# Side-chain changes in a minibinder against Massilia thioredoxin

The site on Massilia thioredoxin posed a mixed chemical problem. Built largely from loops, it placed exposed tryptophan and leucine side chains among carboxylates and backbone polar groups, so a binder had to cover greasy surface without stranding the neighbouring charges. All structures and binding effects described here were computed, and none was measured.

Target sequence: MQLPGFRLLIVIGAEAWCTRCRTIRPDFDSLAASAKADEIWLWLDVEDHAQFLGDYLPENLPMMLVYDGDKLVSSAFLNNASALRVKSMEPLDYEDKNLLIDPGIRSRLISEDWASE

Starting minibinder, 94 residues: NEEDEVEVSIELLKEAQKEPDYISFVINLRYGGKSKSKPINVPLEDAEEVAIRRAWLIAVRRLGIPRSDKEALKRLRKKVKRKVREVIREYRRQ

The starting binder met the site with its first helix (including positions 49 to 61), a loop carrying Arg67, and its second helix (including positions 70 to 77). Each mutant was made from the current lead, initially this binder, and compared with it. Changes always refer to binder residues, and target residues are marked as such.

## Leu57 to Met, Ser68 to Trp, Lys70 to Arg

When Leu57 was changed to Met, Ser68 to Trp and Lys70 to Arg, predicted binding went down. Binder Leu57 had rested against target Leu57 and Glu59, Ser68 had grazed target Glu47, and Lys70 had formed a salt bridge with target Asp48. The mutant had no reliable placement, so its contacts were unknown and no single change could be blamed.

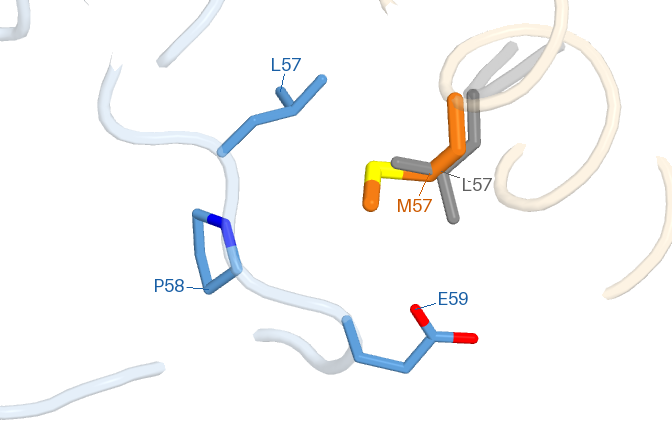
Leu57 to Met beside target Leu57, Pro58 and Glu59, with the old side chain gray, the new one orange and target residues blue. Throughout, dashed lines are the polar contacts of just the one model drawn; some don't hold up in repeat predictions, and the text doesn't count them.

## Trp56 to Ile, Leu57 to Met, Ser68 to Lys

Trp56 to Ile, Leu57 to Met and Ser68 to Lys were together a probable impairment, with no dependable complex predicted. Trp56 had covered target Trp17, Val46 and Leu57 and hydrogen-bonded to target Glu47. Isoleucine is smaller and has no side-chain donor, which may have mattered, although the other changes could have contributed.

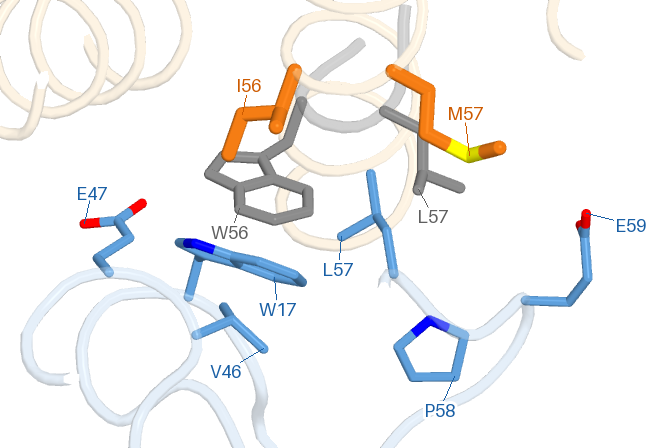
Trp56 to Ile and Leu57 to Met near target Trp17, Val46, Glu47 and Leu57.

## Arg61 to Lys, Lys70 to His, Arg77 to Phe

For Arg61 to Lys, Lys70 to His and Arg77 to Phe, the predicted direction of binding was downward. The original residues had formed salt bridges with target Glu59, Asp48 and Glu47, respectively. The binding mode became uncertain, plausibly because mostly neutral histidine and nonpolar phenylalanine removed two positive charges facing acidic side chains.

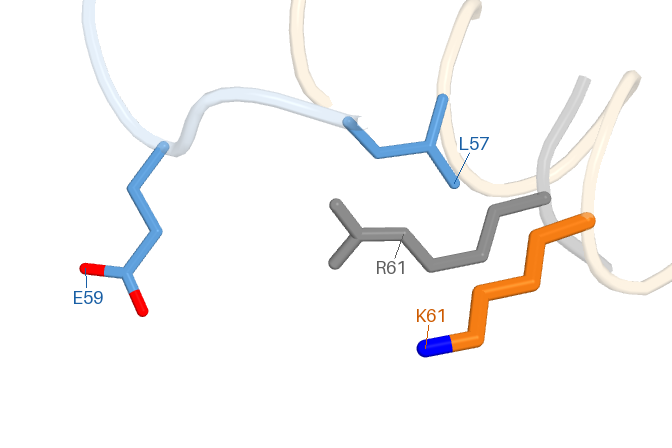
Arg61 to Lys beside target Leu57 and Glu59.

## Trp56 to Lys, Arg67 to Phe, Arg77 to Lys

The modelled interaction suffered with Trp56 to Lys, Arg67 to Phe and Arg77 to Lys. No convincing arrangement emerged. The mutant had given up the broad indole at 56, the Arg67 hydrogen bonds to the target backbone, and the guanidinium of Arg77, which had lain against target Trp17. Any of these losses might have been responsible.

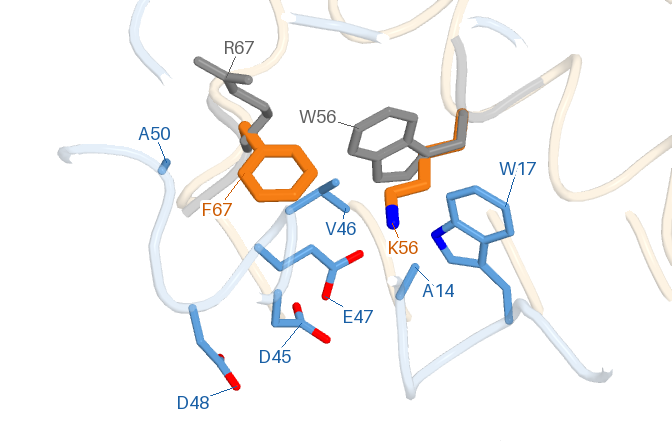
Arg67 to Phe and Trp56 to Lys, laid onto the earlier design's pose, near target Trp17, Val46, Glu47 and Ala50.

## Arg67 to Phe

When Arg67 alone was changed to Phe, predicted binding fell. The arginine had lain across target Ala50 and Leu57 while hydrogen-bonding to the backbone of target Gly54 and Tyr56. Phenylalanine offers nonpolar surface but cannot donate those bonds. This change sufficed to leave the binder without a trustworthy placement, suggesting that the backbone bonds helped anchor it.

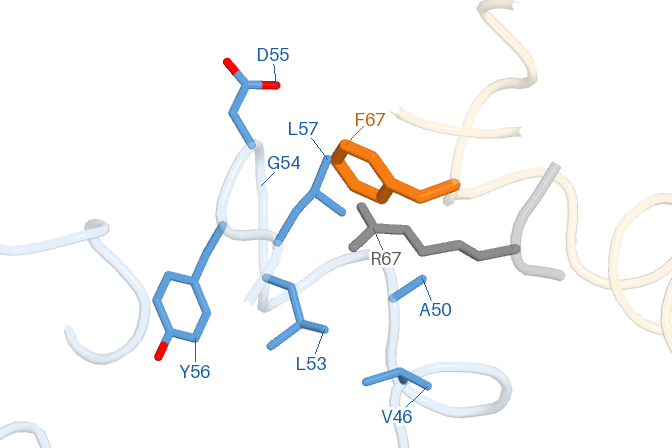
Arg67 to Phe near target Ala50, Gly54, Tyr56 and Leu57.

## Asn41 to Tyr, Arg53 to Tyr, Arg61 to Lys

Asn41 to Tyr, Arg53 to Tyr and Arg61 to Lys were a probable improvement in predicted binding, and this mutant became the current lead. Arg53 had touched target Trp17 and hydrogen-bonded to target Asn60 and the Glu59 backbone. Tyr53 spread across target Trp17, Pro58, Glu59 and Leu61 and bonded to the Pro58 backbone, as suits a flat ring with a polar tip. Lys61 still touched target Leu57 but lost the arginine's hydrogen bond and salt bridge. Position 41, on a strand, made no lasting contact.

Elsewhere, binder Asp46 gained a salt bridge with target Arg20, Arg54 exchanged its salt bridge with target Glu59 for packing and a backbone bond, and Trp56 lost its contact with target Trp17 and its bond to target Glu47. The wider coverage by Tyr53 was a plausible source of the gain, but it was not tested alone.

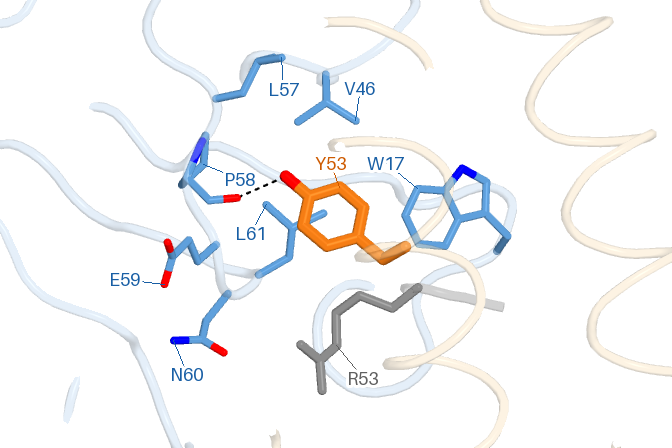
Arg53 to Tyr among target Trp17, Pro58, Glu59, Asn60 and Leu61.

## Asp21 to Lys, Arg54 to Glu, Arg67 to Phe

With Asp21 to Lys, Arg54 to Glu and Arg67 to Phe, predicted binding moved steeply downward, and no firm placement remained. Asp21 had been off the interface, whereas Arg54 had hydrogen-bonded to target Asn60 and the Glu59 backbone. A glutamate there might have repelled target Glu59, compounding a change at 67 already unfavourable by itself.

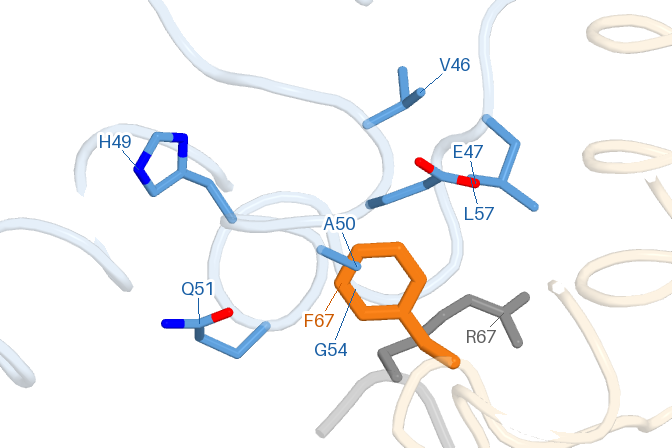
Arg67 to Phe, laid onto the earlier design's pose, near target Ala50, Gly54 and Leu57.

## Glu49 to Lys, Trp56 to Lys, Arg77 to Lys

The modelled interaction suffered greatly with Glu49 to Lys, Trp56 to Lys and Arg77 to Lys. Glu49 had accepted hydrogen bonds from the side chain and backbone of target Thr19. Lysine could not accept these, and it brought positive charge near target Arg20. That mismatch may have helped unsettle the complex, but both accompanying changes had also appeared in an earlier unfavourable mutant.

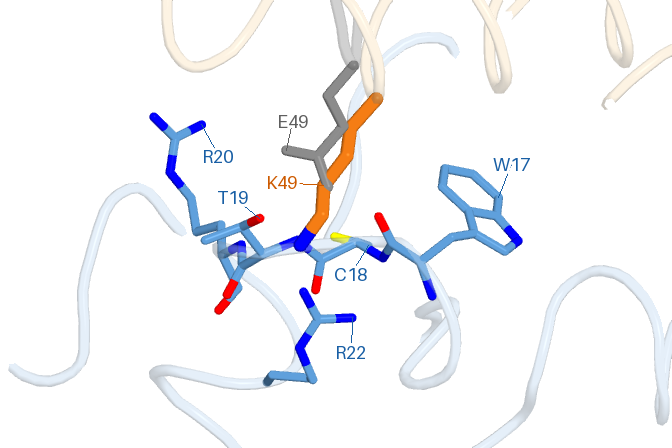
Glu49 to Lys, laid onto the earlier design's pose, near target Cys18, Thr19 and Arg20.

## Gln17 to Glu, Gly32 to Arg, Ile40 to Leu

When Gln17 was changed to Glu, Gly32 to Arg and Ile40 to Leu, predicted binding went up, and the mutant became the current lead. These two loop positions and one strand position made no persistent target contact before or after, so any effect was presumably indirect.

Binder Glu49 gained a bond to the target Arg20 backbone while losing its contact with target Cys18 and its bond to the Thr19 side chain. Tyr53 added packing against target Asn60, Trp56 regained target Trp17, and Arg54 stopped packing against target Glu59. These shifts did not clearly explain the gain.

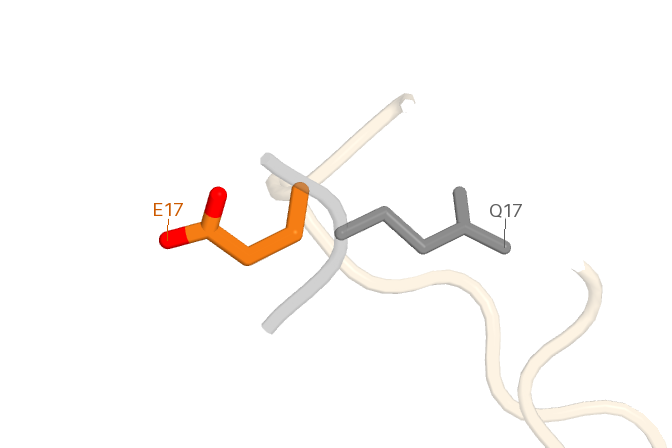
Gln17 to Glu, with the old binder laid onto the new pose and no target residue close enough to draw.

## Ala72 to Val

Ala72 to Val was a probable improvement in modelled binding and was carried into the current lead. Neither residue at this second-helix position steadily touched the target, but binder Val60 regained contact with target Leu57. The larger side chain may have adjusted packing within the binder, although the contacts did not establish this.

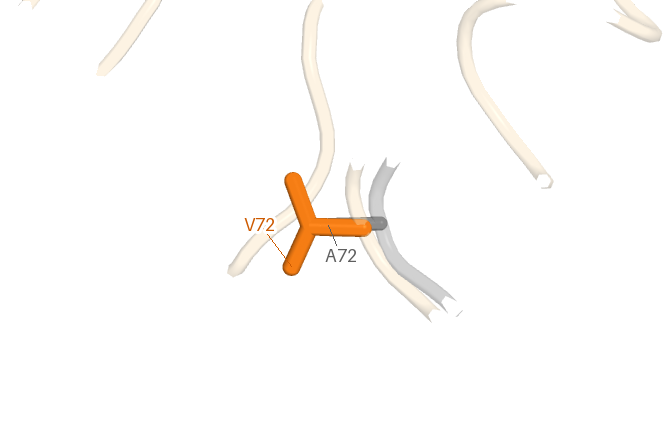
Ala72 to Val, with no target residue close enough to draw.

## Glu90 to Arg

For Glu90 to Arg, predicted binding showed no clear direction, and the current lead was retained. Neither side chain engaged the target from this position late in the second helix, which probably explained why reversing the charge mattered so little.

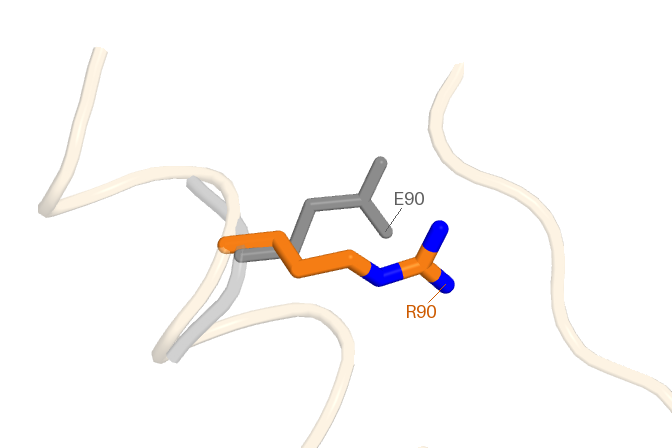
Glu90 to Arg, with no target residue close enough to draw.

## Glu49 to Ser, Arg54 to Tyr, Arg67 to Ser

The predicted interaction suffered severely with Glu49 to Ser, Arg54 to Tyr and Arg67 to Ser. The original residues had bonded to the target backbone at Thr19 and Arg20, at Glu59, and at Gly54, respectively, and Arg54 again had a salt bridge with target Glu59. The mutant lacked a credible placement, perhaps because serine was too short to reach and tyrosine lacked the charge.

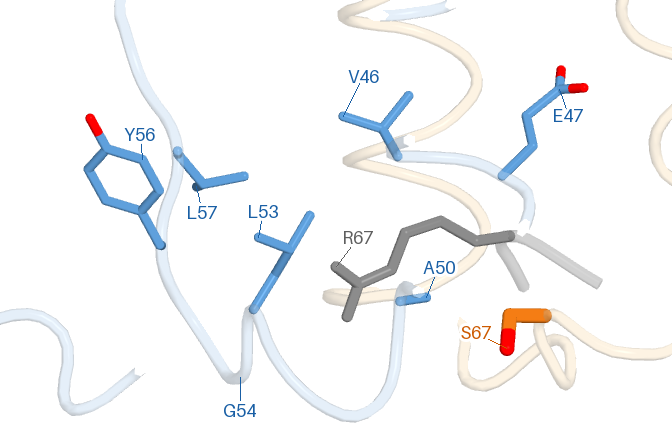
Arg67 to Ser near target Ala50, Gly54 and Leu57.

## Lys61 to Phe

When Lys61 was changed to Phe, predicted binding dropped sharply and the binding mode became uncertain. The lysine's only steady contact had been with target Leu57, which did not explain so large an effect. Since both arginine and lysine had been accommodated, the position may have needed a flexible, positive side chain near this acidic surface.

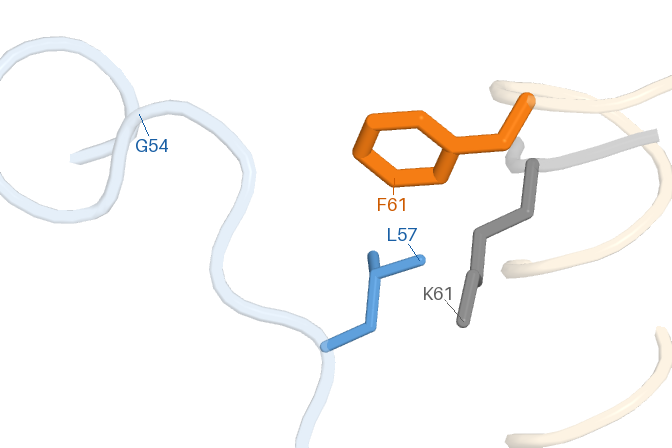
Lys61 to Phe beside target Gly54 and Leu57.

## Glu49 to Arg, Val60 to Phe, Arg67 to Ile

Glu49 to Arg, Val60 to Phe and Arg67 to Ile were a probable large impairment, with no reliable complex predicted. Arginine could not accept the backbone bonds made by Glu49, nor could isoleucine donate the one made by Arg67. Phenylalanine may also have crowded target Leu57, where Val60 had fitted. These effects could not be separated.

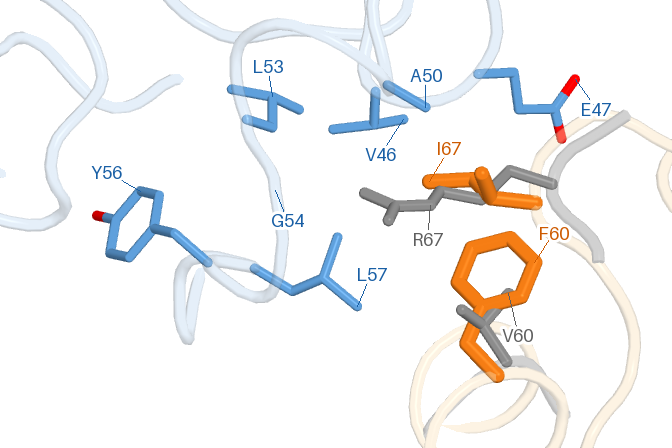
Arg67 to Ile and Val60 to Phe, laid onto the earlier design's pose, near target Ala50, Gly54 and Leu57.

## Glu49 to Asp, Tyr53 to Val, Leu57 to Tyr

With Glu49 to Asp, Tyr53 to Val and Leu57 to Tyr, predicted binding stayed about level, and the current lead was kept. Asp49 bonded to the target Thr19 side chain in place of the backbone. Val53 touched only target Asn60 and Leu61, but Tyr57 extended from target Leu57 onto Pro58 and Glu59, surface that Tyr53 had covered. One ring thus appeared to compensate for the other. Binder Arg54 also gained a bond to target Asn60, Arg67 touched target Glu47, and Trp56 lost target Leu57.

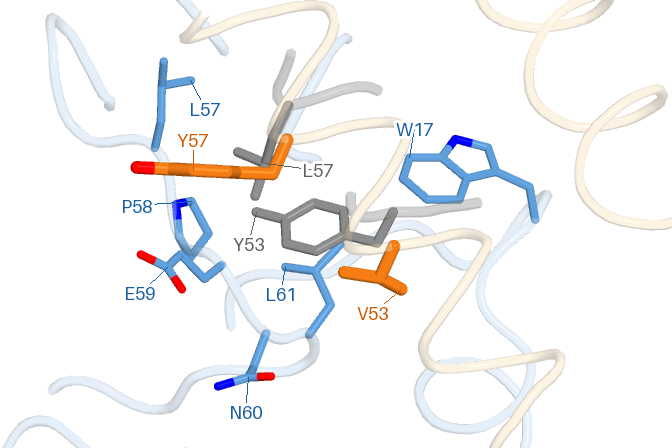
Tyr53 to Val and Leu57 to Tyr near target Trp17, Leu57, Pro58, Glu59, Asn60 and Leu61.

## Lys18 to Glu, Tyr53 to Arg, Arg67 to Leu

The modelled interaction suffered heavily with Lys18 to Glu, Tyr53 to Arg and Arg67 to Leu, and the placement became doubtful. Lys18 had made no lasting contact. Restoring Arg53 removed the ring over target Pro58, while leucine could not bond to the target Gly54 backbone. Arg53 had been workable in the starting binder, making position 67 the likelier cause.

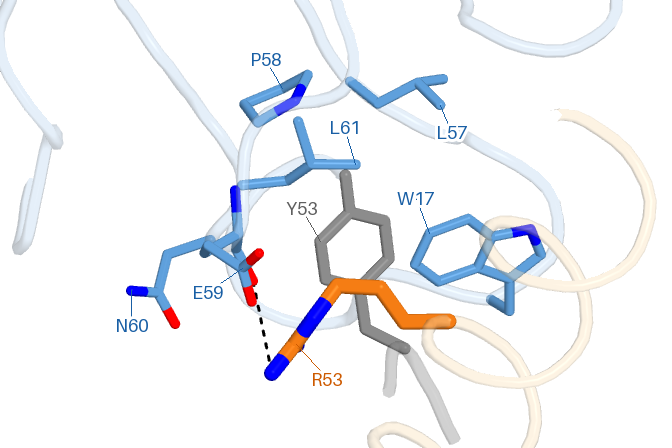
Tyr53 to Arg near target Trp17, Pro58, Glu59, Asn60 and Leu61.

## Val60 to Ser, Lys70 to Tyr, Arg77 to Gln

When Val60 was changed to Ser, Lys70 to Tyr and Arg77 to Gln, predicted binding fell steeply. Serine offered less nonpolar surface to target Leu57, and the neutral residues at 70 and 77 could not form the salt bridges with target Asp48 and Glu47. No dependable complex was obtained, possibly through these combined losses.

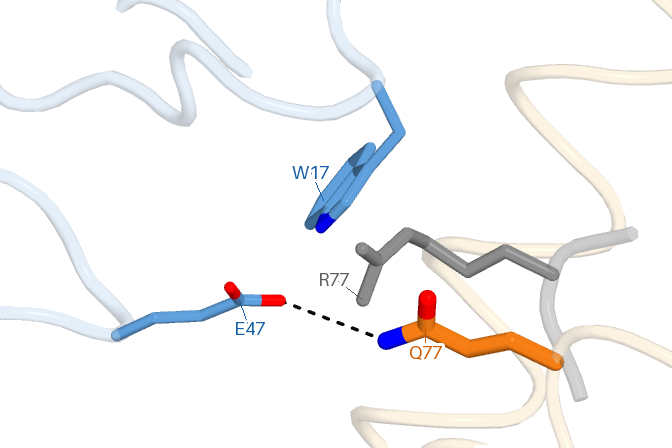
Arg77 to Gln beside target Trp17 and Glu47.

## The final design and the preferences of the site

The best design overall carried Gln17 to Glu, Gly32 to Arg, Ile40 to Leu, Asn41 to Tyr, Arg53 to Tyr, Arg61 to Lys and Ala72 to Val. It was predicted to bind far better than the starting binder, with a confidently modelled interface.

Final sequence: NEEDEVEVSIELLKEAEKEPDYISFVINLRYRGKSKSKPLYVPLEDAEEVAIYRAWLIAVKRLGIPRSDKEVLKRLRKKVKRKVREVIREYRRQ

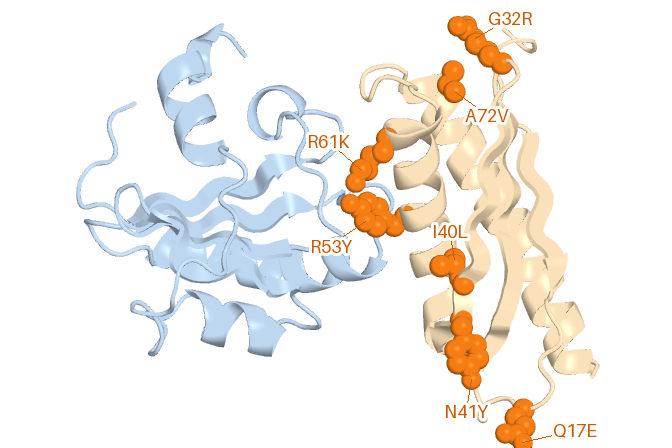
The whole final complex, with the target pale blue, the binder pale orange and side chains that differ from the start as orange spheres.

The predictions favoured a nonpolar centre, with binder Ile52, Tyr53 and Trp56 against target Trp17, and binder Trp56, Leu57, Val60 and Lys61 around target Leu57. A tyrosine over target Pro58 and Glu59 appeared useful, whether supplied from position 53 or, with accompanying changes, from 57.

Around this centre, they favoured acidic residues at binder positions 46 and 49, facing target Arg20 and Thr19, and basic residues at 54, 70 and 77, facing target Glu59, Asp48 and Glu47. Arg67, reaching the target Gly54 backbone, was absent only from mutants predicted to bind worse. The clearest changes to avoid were phenylalanine at 61 or 67, each unfavourable alone. Replacing Trp56, making position 49 basic, or removing the positive charges at 54, 70 and 77 was also disfavoured, although that evidence came only from combined changes.